# Swapping side chains on a minibinder for AsnC

The target is the regulatory protein AsnC from Actinomycetes.

Target sequence: MLSIDKLDVQLLGLLSKDSRMSVAELANSLGVARNTVQARMKRMESGGILTGFRPNLDLPEVGIPIQAFVGLELEQGKISAIARSLAELPEVIEIHATTGREDLLVRVATSTHAALQKLAEQIVSLPGVTHSTTTIALTNPLPYRIQPLLEHLTNDAGWGRSTAFPRQQD

Starting minibinder: SSILDSFPFLRGLDVDPLLLLKLKKDGMLMNAVAPIIFPKDSTPEEREAIKQENLKIAEAAKASFEADGFEVEFEEIDLN

Computed backbone of the complex, before any changes:
């Protein structure tokens, strides 16, 4: 069961398209009172669901055209120490701890091939890294998005129920 | 494929084939990938246009890596 409902999802959808919409514009688009929008926003913010707003950037247009993923295999017990070391590198923009063969999946971005090579060498040389695989993502065919999932999970048309795991047709 | 294990969101999309560049310089080995995702219900003409754009991206990347001193091996991987 989600902590948000269909109206919350519709509100988030409008904000994901234009986070600068006023309360009045949001209320008009949703067909609800301004106080309803304000209450929903406040609830999501104070409840820790809506944690902030950030600009979306086209990194190639900024001059950072190279994005890559570094999969790391680590010595037992080294995840926290390596993650802290990686966090000191400004080219590291996201880290996930994973299960399976690799322990960390590290997202990096650099301006040049030389910078990527230097970064990859730095990462593989960290004490406790036993194996590193760098894969450059030349395309990003499905950029991050959450709205379709939220709509899917709050839409009970066709299923007659609300579940955390509704069936999707692709 | 090990690429689908690293990018599981590609599973279930109409991705075929995957273009892969194997890169080598100064003893460092890296991969670069340009997956193709076809929109659902895309026409053969739309799919061909996407394939050609994707190939241009991969060829430009190969030339750029070679200019920076990488040895580049191009592969086409069948994900099915």
């Amino acid at each position: 069961m989600l902590s948000i409902d269909k109206l919350d999802v519709q509100l988030l959808g409008l904000l994901s398209k234009d986070s600068r919409m006023s309360v009045a514009e949001l209320a008009n688009s949703l067909g609800v009172a301004r106080n309803t929008v304000q209450a929903r926003m406040k609830r999501m913010e104070s409840g820790g669901i809506l944690t902030g707003f950030r600009p979306n950037l086209d990194l190639p247009e900024v001059g950072i055209p190279i994005q890559a993923f570094v999969g790391l295999e680590l010595e037992q017990g080294k995840i926290s120490a390596i993650a802290r070391s990686l966090a000191e590198l400004p080219e590291v923009i996201e880290i996930h701890a994973t299960t399976g063969r690799e322990d960390l999946l590290v997202r990096v971005a650099t301006s040049t091939h030389a910078a990527l090579q230097k970064l990859a060498e730095q990462i593989v040389s960290l004490p406790g890294v036993t194996h590193s695989t760098t894969t450059i993502a030349l395309t990003n065919p499905l950029p991050y998005r959450i709205q379709p999932l939220l709509e899917h999970l709050t839409n009970d048309a066709g299923w007659g129920r609300s579940t955390a795991f509704p069936r999707q047709q692709d | 494929s090990s690429i689908l294990d690293s990018f599981p969101f590609l599973r279930g999309l109409d991705v075929d084939p995957l273009l892969l560049l194997k890169l080598k310089k100064d003893g460092m080995l890296m991969n670069a990938v340009a997956p193709i995702i076809f929109p659902k219900d895309s026409t053969p003409e739309e799919r061909e246009a996407i394939k050609q754009e994707n190939l241009k991206i991969a060829e430009a990347a190969k030339a750029s890596f070679e200019a920076d001193g990488f040895e580049v091996e191009f592969e086409e991987i069948d994900l099915n």

All structures and binding changes described here are computational predictions, not laboratory observations.

## Phe65Asn

Problem: What happens when the binder's helical Phe65 becomes asparagine?

Solution: Computed binding goes down sharply. Phe65 rests against target His113 and Ile136, whereas the mutant cannot be placed reliably. A small polar amide probably cannot replace the ring's broad nonpolar surface.

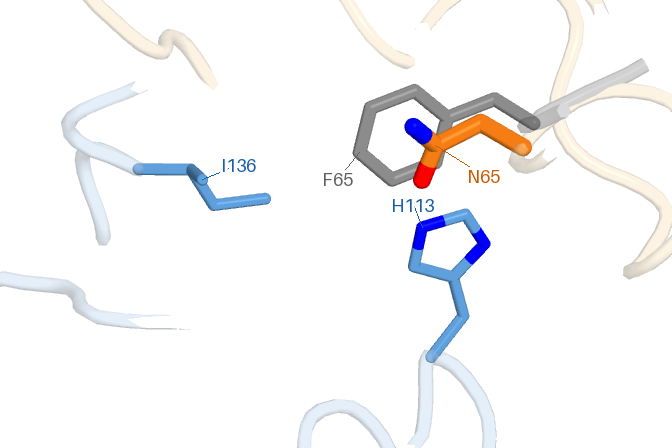
Phe65Asn overlaid on the parent's pose, with the old side chain gray, the new one orange, and target His113 and Ile136 blue. These views use one predicted model apiece and draw its polar contacts as dashes; some don't hold up in repeat predictions, and the text doesn't count them.

## Leu20Ile

Problem: Does Leu20Ile, in the binder's first strand, matter?

Solution: The swap is predicted to be neutral and is not kept. Neither isomer makes lasting contact with the target.

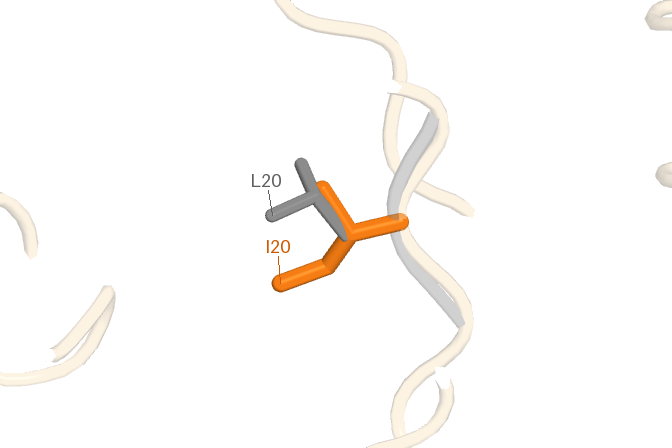
Leu20Ile, with no target residue near enough to show.

## Asp26Glu and Ser64Phe

Problem: How does the binder fare with Asp26Glu in a loop and Ser64Phe in the helix?

Solution: The pair is predicted to be deleterious. In the parent, Asp26 hydrogen-bonds to target Gln117 and Ser64 grazes target His113. The mutant has no dependable pose, so either the longer acid or the bulky ring could be responsible.

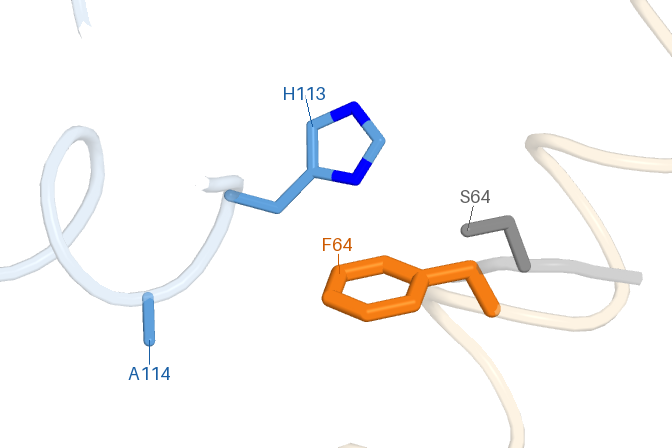
Ser64Phe beside target His113 and Ala114.

## Asp68Tyr

Problem: What does Asp68Tyr do in the binder's helix?

Solution: Computed binding goes up, and this mutant becomes the parent. Aspartate touches and hydrogen-bonds to target His113. Tyrosine lies against both His113 and Ala114 and hydrogen-bonds to target Gln117, so its greater reach plausibly helps. Binder Lys25 and Ser64 also gain hydrogen bonds, to Gln117 and His113 respectively.

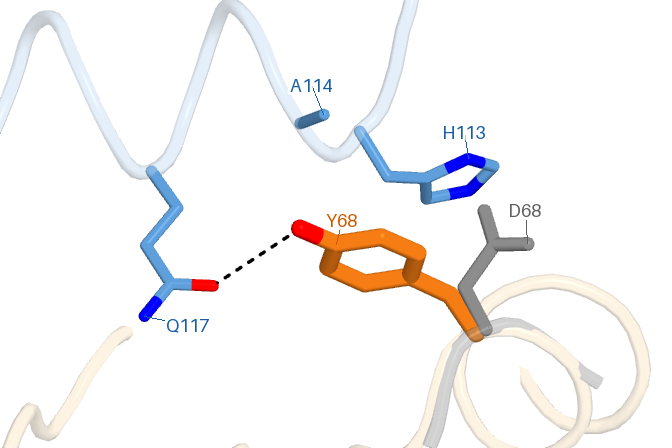
Asp68Tyr with target His113, Ala114 and Gln117.

## Leu23Phe and Phe65Tyr

Problem: What follows from pairing Leu23Phe, in the binder's first strand, with Phe65Tyr?

Solution: Computed binding falls steeply. The parent's Leu23 only brushes target Ile136, which Phe65 also contacts, and the mutant's placement is uncertain. An added hydroxyl or a second ring may crowd this patch, but the effects cannot be separated.

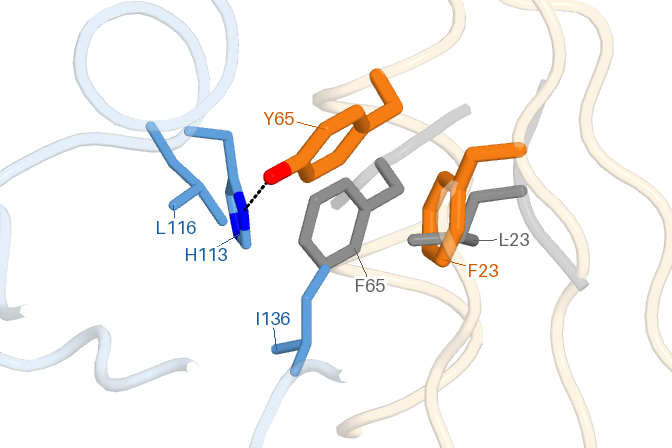
Phe65Tyr and Leu23Phe near target His113, Leu116 and Ile136.

## Ala34Asp and Ile57Leu

Problem: What about Ala34Asp in the binder's second strand, with Ile57Leu in its helix?

Solution: Together they are predicted to be deleterious. Asp34 keeps alanine's contact with target Leu138 and adds packing and a hydrogen bond to target Thr139, while Leu57 loses isoleucine's contact with Thr139. That loss, or a charge beside nonpolar Leu138, may outweigh the new bond.

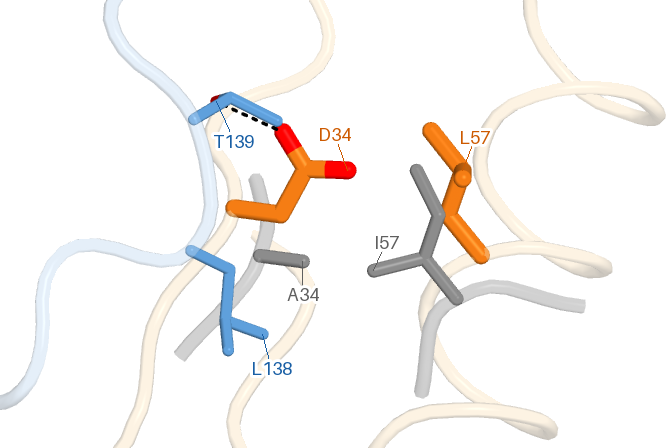
Ala34Asp and Ile57Leu with target Leu138 and Thr139.

## Asn31Trp and Val33His

Problem: How does the binder's second strand respond to Asn31Trp and Val33His?

Solution: Computed binding goes down. This strand pairs with the target through backbone hydrogen bonds, from Asn31 to target Thr134 and Ile136, and from Val33 to target Ile136 and Leu138. Both residues also lean on target Thr135.

Trp31 keeps its backbone bonds but loses that packing, and His33 retains only glancing contacts. Disrupted pairing is a likely cost, despite a new contact between binder Phe65 and target Leu116.

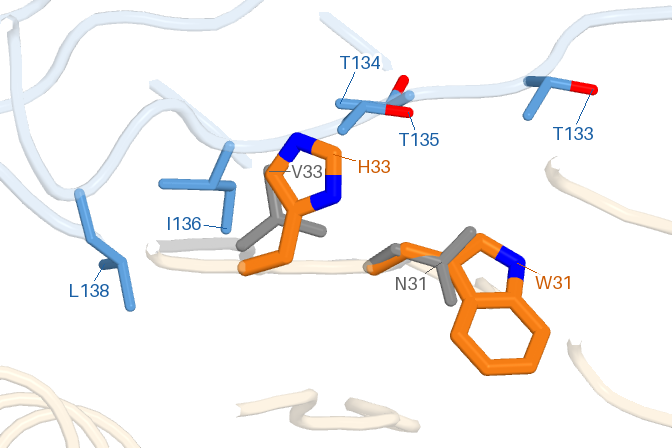
Asn31Trp and Val33His along target Thr133, Thr134, Thr135, Ile136 and Leu138.

## Phe65Arg

Problem: What is the effect of Phe65Arg in the binder's helix?

Solution: It is predicted to be strongly deleterious. With the ring gone from target His113 and Ile136, no convincing bound arrangement emerges. Arginine is large, but its flexible, charged chain seems a poor substitute here.

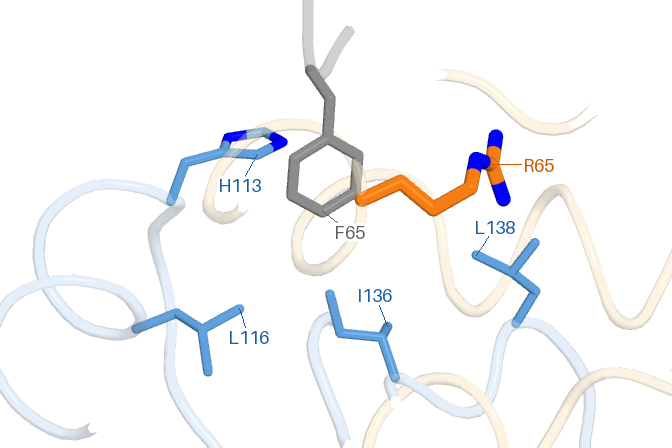
Phe65Arg overlaid on the parent's pose, near target His113, Leu116, Ile136 and Leu138.

## Pro17Glu and Leu20Ile

Problem: What if Leu20Ile comes with Pro17Glu, also in the binder's first strand?

Solution: Computed binding rises substantially, and both swaps join the parent. Neither position holds a target contact before or after. Elsewhere, however, binder Phe9 settles against target Phe69 and Thr135, and binder Leu13 against target Leu142.

Leu20Ile alone looks neutral in an earlier parent, which points to Pro17Glu or the combination. Proline restricts the backbone and lacks an amide hydrogen, so removing it may let the strand and preceding loop rearrange.

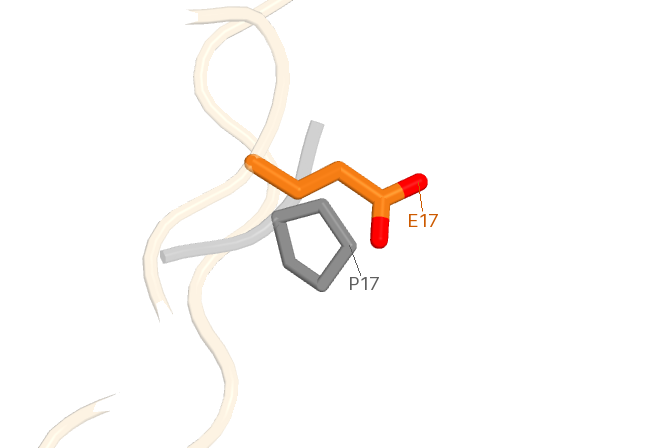
Pro17Glu, with no target residue within drawing range.

## Phe9Tyr

Problem: What does Phe9Tyr do in that binder loop?

Solution: Computed binding drops. Tyrosine keeps the contacts with target Phe69 and Thr135 and adds target Ala137, but binder Leu13 loses target Leu142. Accommodating the hydroxyl may shift the loop.

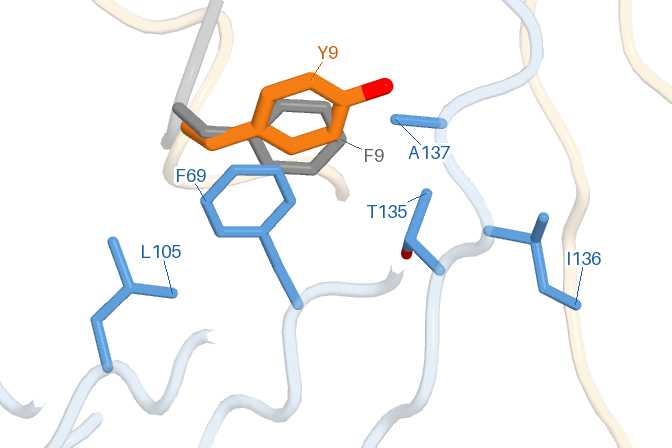
Phe9Tyr among target Phe69, Leu105, Thr135, Ile136 and Ala137.

## Asn31Gly and Phe65Trp

Problem: How do the binder swaps Asn31Gly and Phe65Trp work out together?

Solution: The prediction is severely deleterious. The parent's Asn31 pairs with the target strand and its Phe65 covers target His113 and Ile136, but the mutant has no trustworthy pose. Glycine may loosen the strand, tryptophan may be too large, or both.

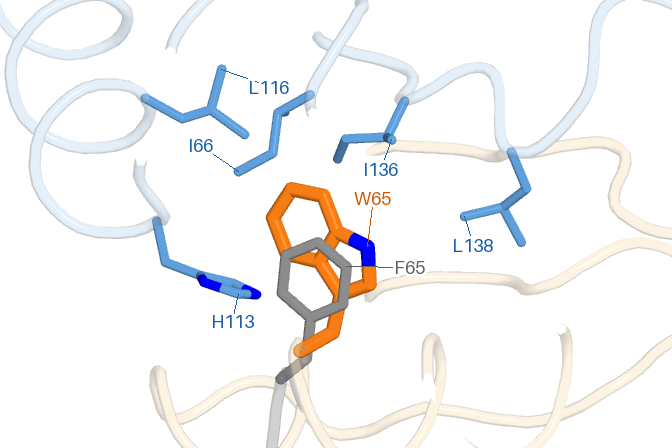
Phe65Trp overlaid on the parent's pose, with target Ile66, His113, Leu116, Ile136 and Leu138.

## Tyr68Asp

Problem: What happens when Tyr68Asp restores the binder's original residue?

Solution: The reversal is predicted to be neutral, and the parent keeps Tyr68. Aspartate trades tyrosine's packing and bond to target Gln117 for a hydrogen bond to target His113. Binder Lys25 and Ser64 lose their hydrogen bonds, while binder Met28 gains contact with Gln117. Tyrosine may matter less now that the Phe9 loop engages the target.

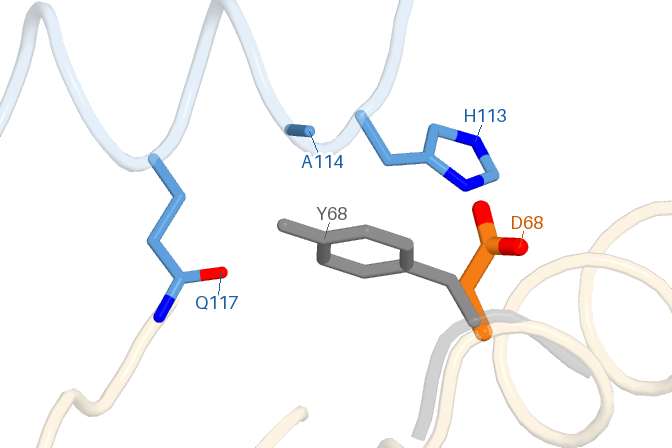
Tyr68Asp with target His113, Ala114 and Gln117.

## Val33Ile

Problem: Does one extra carbon, from Val33Ile, affect the binder?

Solution: Yes, computed binding goes down. Isoleucine preserves valine's packing with target Thr135 and backbone bonds to target Ile136 and Leu138. Although binder Met28 gains target Gln117, binder Phe9 and Leu13 lose their target contacts, suggesting that the added bulk displaces their loop.

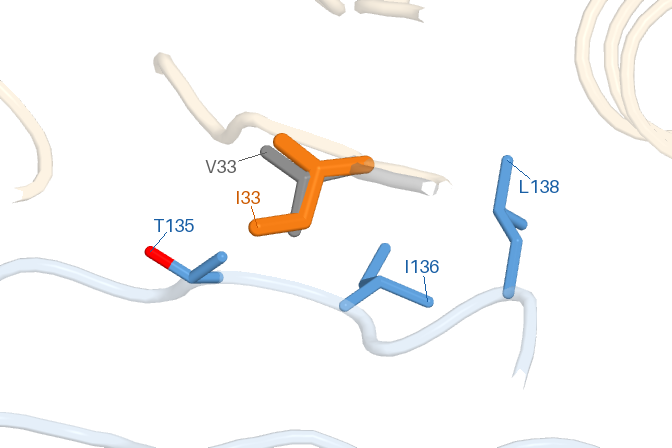
Val33Ile against target Thr135, Ile136 and Leu138.

## Asp26Asn and Phe65His

Problem: What do Asp26Asn and Phe65His, both roughly shape-preserving, do to the binder?

Solution: Computed binding goes down a long way. Asn26 loses aspartate's hydrogen bond to target Gln117. His65 still meets target His113 and Ile136, and even hydrogen-bonds to the former. The lost loop bond and the more polar ring are both plausible causes.

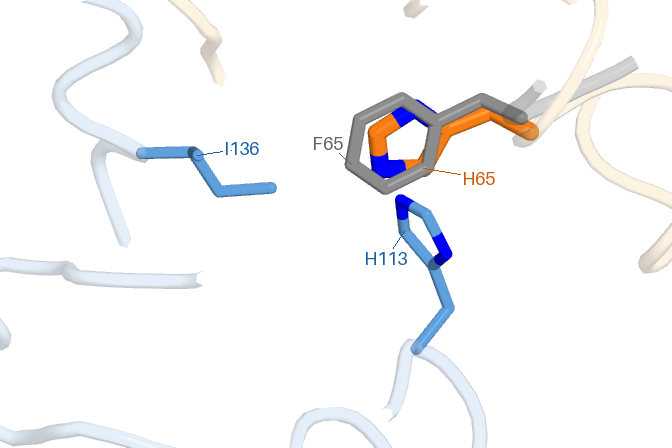
Phe65His beside target His113 and Ile136.

## Val33Glu and Asn54His

Problem: How does Val33Glu fare alongside Asn54His in the binder's helix?

Solution: This mutant is predicted to be deleterious. Glu33 keeps valine's contacts, and His54, like asparagine, only skims target Thr139. Binder Asn31 stops packing against target Thr135, but the contacts otherwise explain little.

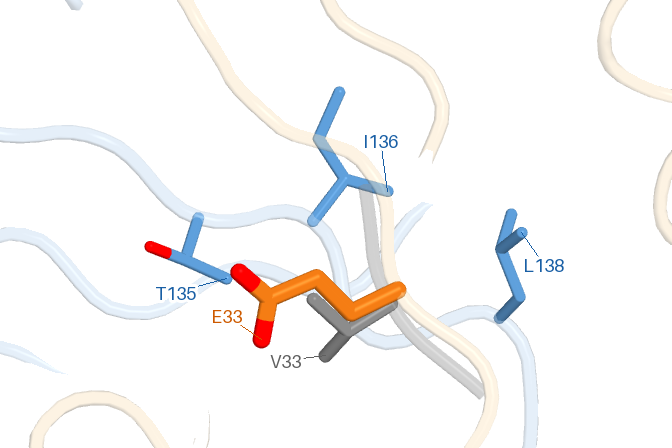
Val33Glu with target Thr135, Ile136 and Leu138.

## Ile3Leu

Problem: What does Ile3Leu change near the binder's N-terminus?

Solution: Computed binding holds about level, and the parent stays as it is. Neither loop residue engages the target consistently.

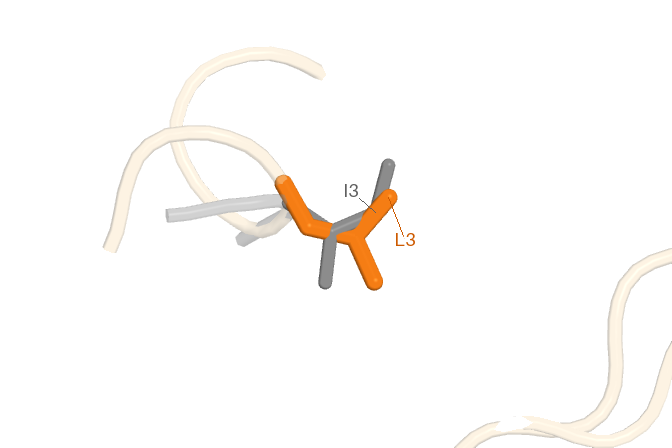
Ile3Leu, with the parent overlaid on the mutant's pose and no target residue close enough to show.

## The final design

The best design carries Pro17Glu, Leu20Ile and Asp68Tyr. Its computed binding is far above that of the start, and its interface is predicted with confidence.

Final sequence: SSILDSFPFLRGLDVDELLILKLKKDGMLMNAVAPIIFPKDSTPEEREAIKQENLKIAEAAKASFEAYGFEVEFEEIDLN

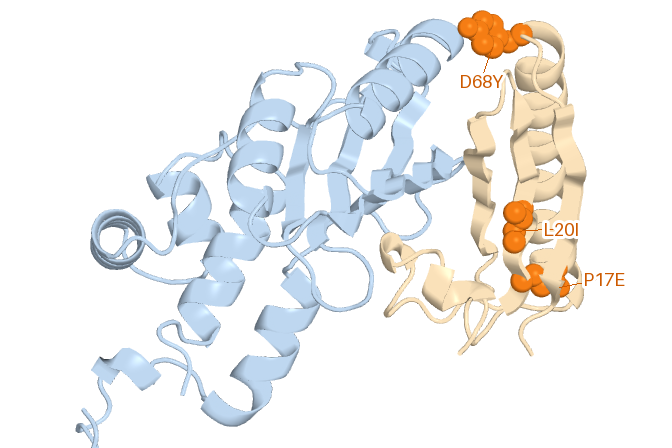
The final complex, with the target pale blue, the binder pale orange and the changed side chains as orange spheres.

## What AsnC wants from a binder

The predictions favor a binder strand whose positions 31 and 33 form backbone hydrogen bonds with target Thr134, Ile136 and Leu138. Asn31 and compact Val33 are preferred over the alternatives tried, with Met28, Met30, Ala32 and Ala34 supplying nonpolar packing around them.

On the binder's helix, they favor phenylalanine at 65 against target His113 and Ile136. Every mutant replacing it fares far worse, though only asparagine and arginine are tested alone. Binder Ile57 and loop residue Asp26 appear worth keeping for their contacts with target Thr139 and Gln117, while the benefit of Tyr68 depends on the parent.

They also favor nonpolar Phe9 and Leu13 in the binder's loop, reaching target Phe69, Thr135 and Leu142, an arrangement that appears with Glu17 and Ile20. They argue against a hydroxyl at 9, extra bulk or charge at 33, and polar replacements at 65. An added hydrogen bond is no guarantee of better predicted binding when other contacts are lost.